A protein surface that mixes exposed arginines with small nonpolar patches poses a double problem: a binder must accommodate positive charge while covering the hydrocarbon beside it. The head decoration protein from Pseudomonadota presents such a site, formed by arginine-bearing strands and their neighboring loops.

The target sequence is: MNIQREPMHAGEFLLSEGAGTISREAINVSAGPALEPGQILGLVTSTGEFAPYNPTAEDGSENAQAILFGPLSTSDIVRRGRAVVRLAEVSEAHLTGLDLAAEKALAAHNVIVR

The starting design, a 76-residue minibinder, is: SREREYEVYDTEQRFLEENMPGMSKEEQEVYDRMMDRMDDPEVMERLVSLPTEEELEEVIREMLEETREEVRRERQ

All structures and binding effects described here are model predictions, and experiments might show something different.

At the start, the binder's first helix sets Tyr6, Tyr9 and Asp10 against the target loop running from His9 to Glu12. Its second helix brings Gln28, Tyr31, Asp32, Met35 and Asp39 to the strands bearing target Arg24, Arg80 and Arg82. Each candidate alters the best design so far and is compared with it.

The first change, Glu17Asp in the first helix, is predicted to be advantageous. The shorter side chain keeps the packing and hydrogen bonds with target Ser73. Binder Gln13 gains contact with target Pro71 and Leu72, and binder Tyr31 gains a hydrogen bond to target Arg82, although binder Asp10 leaves Pro71. A shorter reach may let the helix settle closer to this loop. Asp17 is carried forward.

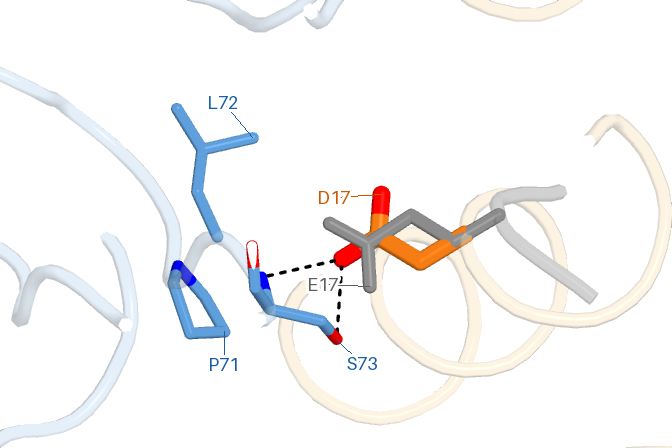
Glu17Asp beside target Pro71, Leu72 and Ser73, with the old side chain gray, the new one orange and target residues blue. Dashes in these pictures mark polar contacts in a single prediction; the discussion ignores those that don't recur across predictions.

Gly22Leu, in the loop between these helices, is predicted to be damaging. Either residue only grazes target Ile77, and binder Tyr31 loses a hydrogen bond to target Arg82. The local contacts explain little, though the loop may need glycine's backbone freedom.

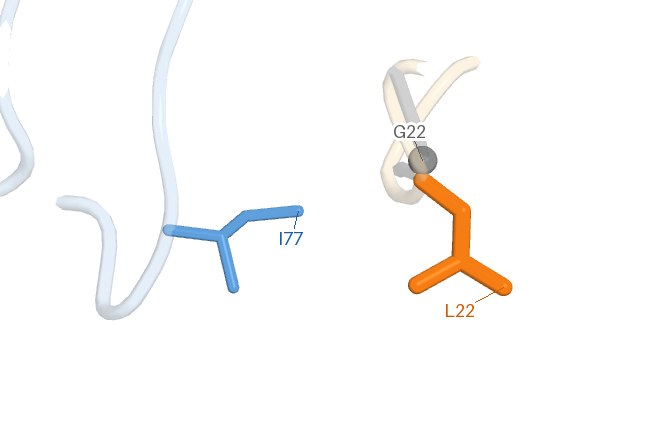
Gly22Leu near target Ile77.

In the second helix, the prediction for Gln28Ile is also damaging. Isoleucine still lies against target Arg80 but cannot hydrogen bond to it as glutamine does. Binder Tyr31 and Met35 lose contacts too, so a branched side chain may disturb the seating of the helix.

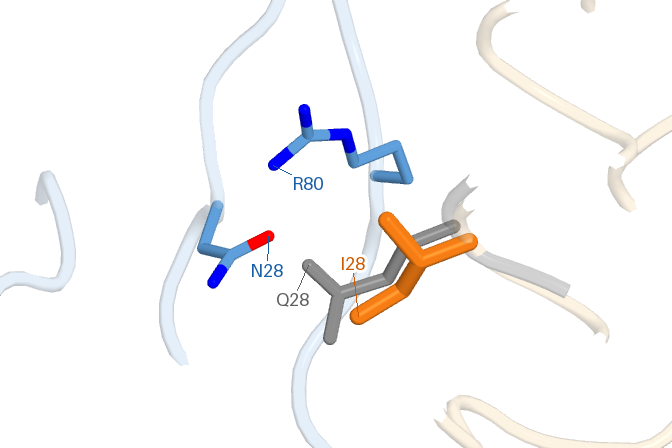
Gln28Ile with target Asn28 and Arg80.

Met35Asp is predicted to be severely damaging. Methionine stretches across target Arg24, Glu25, Ala26 and Arg82, whereas aspartate reaches only Arg82. It forms a salt bridge there, but an ion pair apparently cannot replace the broad nonpolar cover.

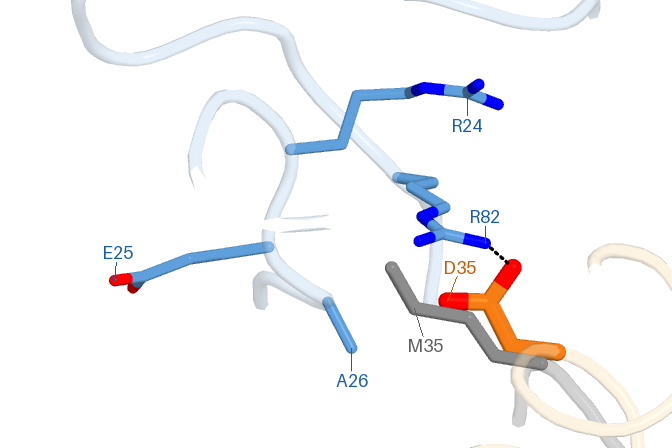
Met35Asp with target Arg24, Glu25, Ala26 and Arg82.

Combining Tyr9Val with Asp32Gln is predicted to be highly damaging, and the candidate cannot be placed reliably on the target. Tyr9 had rested on target Ala10, Phe69 and Arg82 and hydrogen bonded to Arg24, while Asp32 had formed a salt bridge with target Arg80. Valine lacks the reach and glutamine the charge, so either could be responsible.

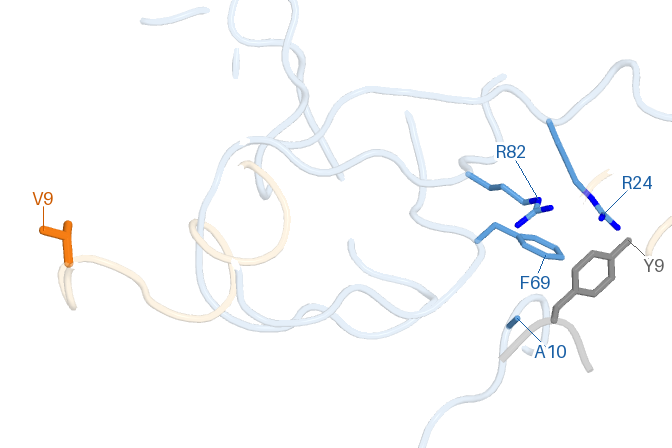
Tyr9Val, with the variant overlaid on the earlier design's pose, beside target Ala10, Arg24, Phe69 and Arg82.

The pair Arg14Phe and Tyr31Gln is likewise computed to be severely damaging, leaving the binding geometry uncertain. Arg14 had only brushed target Pro71, while Tyr31 had covered target Ala26, Arg80 and Gly81 and hydrogen bonded to Arg82. Losing that ring is a plausible cause, but the two effects cannot be separated.

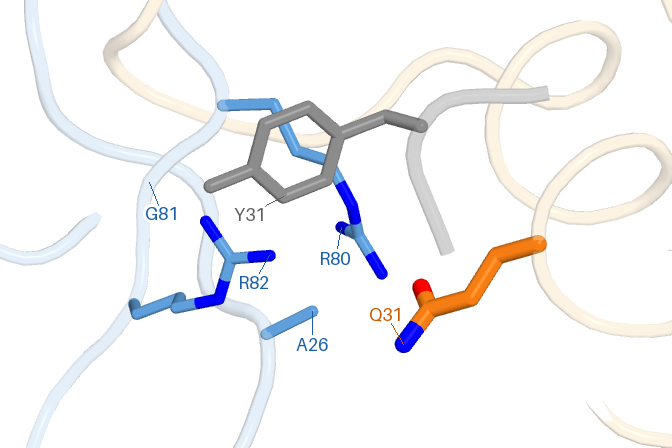
Tyr31Gln, with the variant overlaid on the earlier design's pose, beside target Ala26, Arg80, Gly81 and Arg82.

Pro21Leu together with Tyr31Phe is predicted to be tolerated, with essentially no net effect. Phenylalanine keeps the ring's contacts with target Ala26, Arg80 and Gly81 but gives up the hydrogen bonds to Arg82, and leucine loses proline's marginal contact with target Ile77. The tyrosine hydroxyl thus seems dispensable, unless the changes offset each other. Neither is retained.

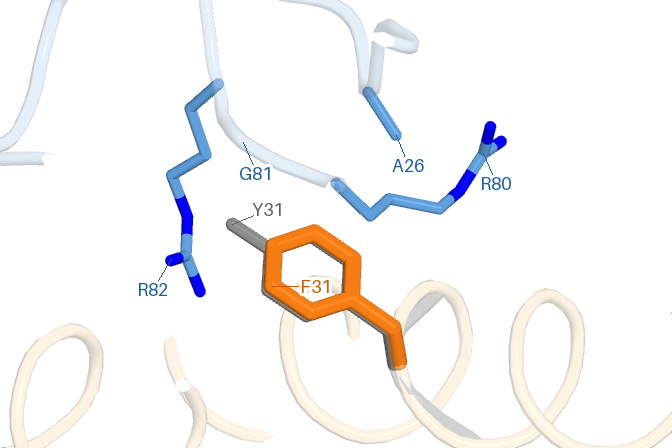
Tyr31Phe with target Ala26, Arg80, Gly81 and Arg82.

On its own, Tyr9Met is expected to be damaging. Methionine touches target Arg24, Phe69 and Arg82, but loses Ala10 and the hydrogen bond to Arg24. Binder Tyr6 and Asp10 also lose interactions with target His9, and a new salt bridge from binder Arg2 to target Glu17 evidently does not compensate. Tyrosine may help to position this whole stretch of helix.

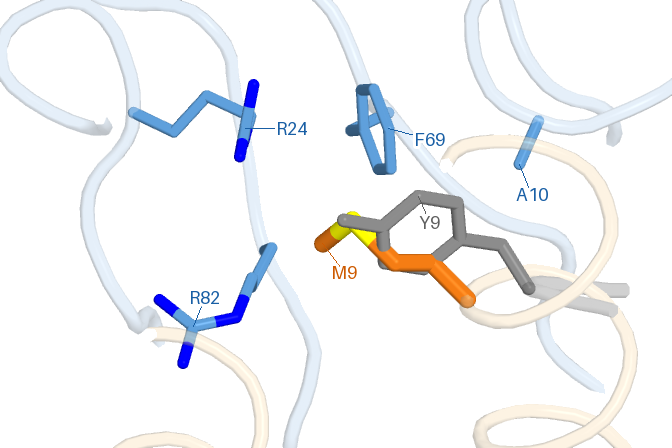
Tyr9Met with target Ala10, Arg24, Phe69 and Arg82.

For Arg14Ala, the predicted effect is severely damaging, and no dependable complex emerges. The arginine's faint contact with target Pro71 does not explain this, although it may stabilize the binder itself. The result also cautions against blaming Tyr31Gln alone for the earlier paired outcome.

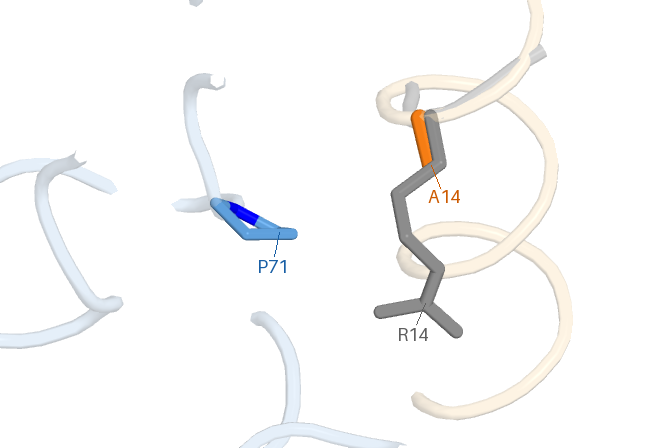
Arg14Ala near target Pro71.

Met35Trp is predicted to be highly damaging. The indole meets target Phe69 and Arg82 but abandons Arg24, Glu25 and Ala26. Binder Tyr9 loses its hydrogen bond to target Arg24, and binder Asp39 replaces binder Glu12 as the salt-bridge partner of Arg82. Tryptophan is probably too bulky to fit without displacing its neighbors.

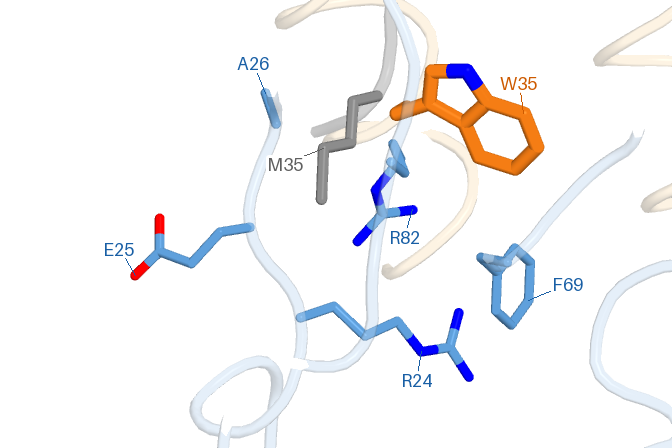
Met35Trp with target Arg24, Glu25, Ala26, Phe69 and Arg82.

The candidate carrying Gln28Tyr also shows a severely damaging effect in the prediction. Tyrosine contacts target Asn28 as well as Arg80, but makes no hydrogen bond to the latter, and binder Met23 and Tyr31 lose contacts. As with isoleucine, the cost may lie largely in disturbed packing nearby.

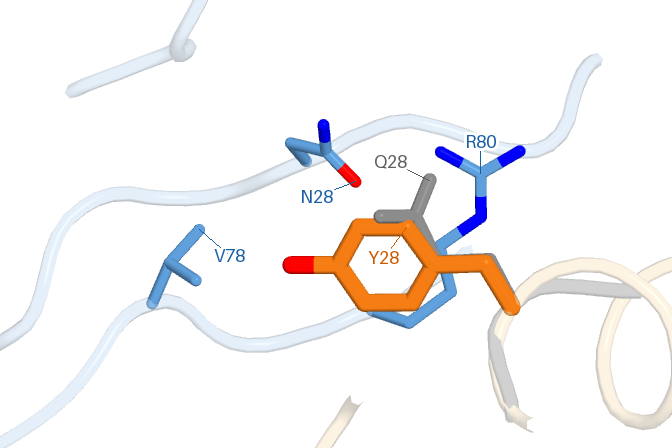
Gln28Tyr with target Asn28, Val78 and Arg80.

Asp17Met and Met35Phe together are predicted to be advantageous. Met17 exchanges the hydrogen bonds to target Ser73 for packing against Leu72, Ser73 and Arg79. Phe35 lies over target Ala26, Arg80, Gly81 and Arg82, covering ground that binder Tyr31 vacates, while binder Asp39 gains a salt bridge to Arg82. Better nonpolar cover may underlie the gain, though neither change can be credited alone. This candidate becomes the best design so far.

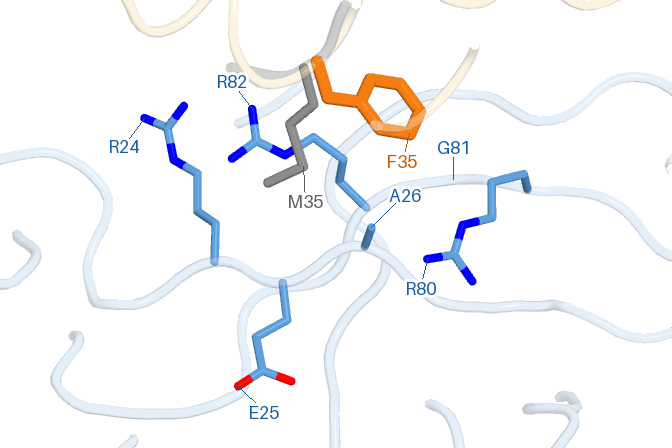
Met35Phe with target Arg24, Glu25, Ala26, Arg80, Gly81 and Arg82.

Asp10Glu is predicted to be severely damaging. Aspartate hydrogen bonds to target His9 and the backbone of Ala10 and rests against Pro71. Glutamate holds no lasting contact, and the binder adopts a different orientation. Since the charge is the same, side-chain length seems to be decisive.

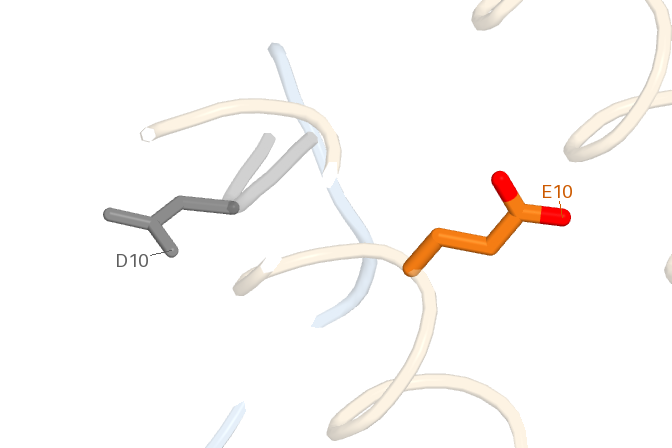
Asp10Glu, with the old binder overlaid on the new pose and no target residue close enough to draw.

The loop change Met23Asp is computed to be tolerated, leaving the design about level. Packing against target Val78, Arg79 and Arg80 gives way to a carboxylate near the similarly charged target Asp76. The binder shifts, and its Arg2 gains interactions with target Glu17 and Gly18, which may balance the losses. Met23 stays.

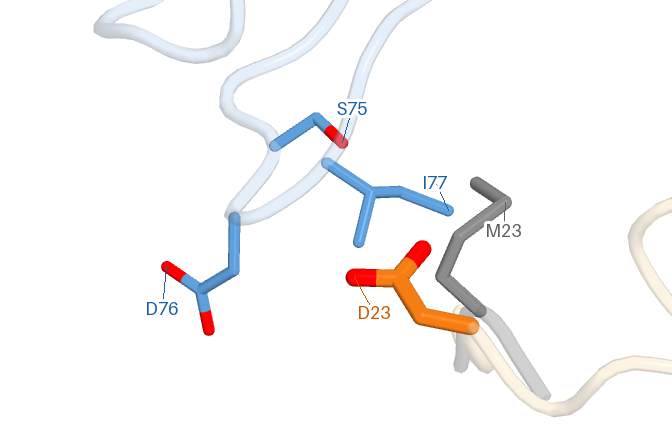
Met23Asp, with the old binder overlaid on the new pose, near target Ser75, Asp76 and Ile77.

Tyr9Trp with Gln28Thr is predicted to be highly damaging. Tryptophan contacts target Phe69 and Arg82 but forfeits Ala10 and the hydrogen bond to Arg24. Threonine simply packs against target Arg80, as glutamine does in the best design so far. The losses at binder position 9 echo those with methionine, though threonine may contribute.

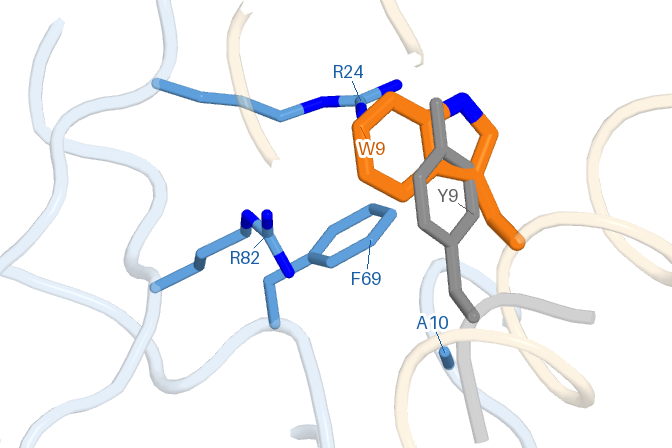
Tyr9Trp with target Ala10, Arg24, Phe69 and Arg82.

Pairing Pro21Ile with Asp32Lys is expected to be severely damaging and yields no trustworthy placement. Pro21 had scarcely met target Ile77, whereas Asp32 had paired with target Arg80. Repulsion between lysine and that arginine is a reasonable explanation, but the loop change cannot be excluded.

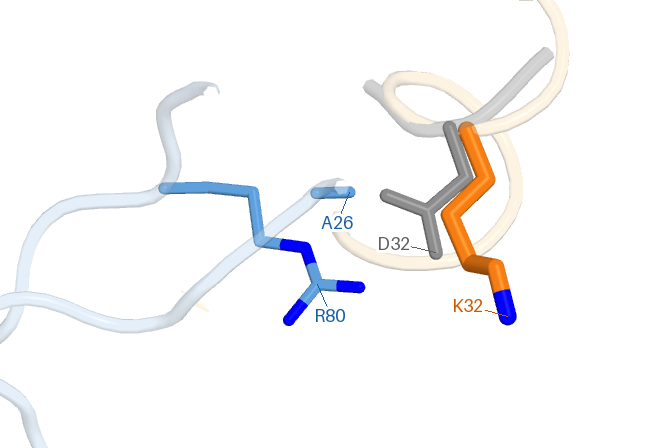
Asp32Lys, with the variant overlaid on the earlier design's pose, beside target Ala26 and Arg80.

The best design overall differs from the start by Glu17Met and Met35Phe. It is predicted to be far better than the starting design, and its interface is modelled with confidence.

Its sequence is: SREREYEVYDTEQRFLMENMPGMSKEEQEVYDRMFDRMDDPEVMERLVSLPTEEELEEVIREMLEETREEVRRERQ

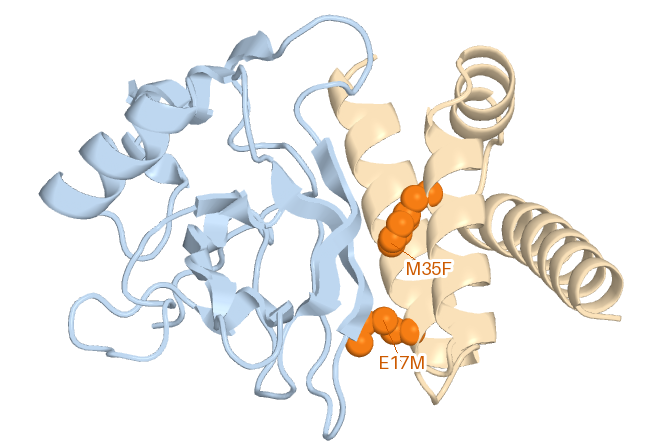
The final complex, with the target pale blue, the binder pale orange and the altered side chains, Met17 and Phe35, as orange spheres.

On the binder's first helix, the predictions favor close matching of shape: Tyr6 against the target's His9 loop, a short carboxylate at position 10 for target His9 and Ala10, and tyrosine at position 9 to span target Ala10, Phe69 and Arg24. Methionine at binder position 17 and phenylalanine at 35 are favored as a pair. Around target Arg80, the preferred binder residues are glutamine at 28 and, on the weaker evidence of paired changes, an aromatic ring at 31 and an acid at 32, while binder Asp39 meets target Arg82.

Within the binder, the predictions argue against lengthening Asp10, replacing Tyr9, putting aspartate or tryptophan at 35, and putting isoleucine or tyrosine at 28. They also favor keeping Arg14 and Gly22, even though both make little contact with the target.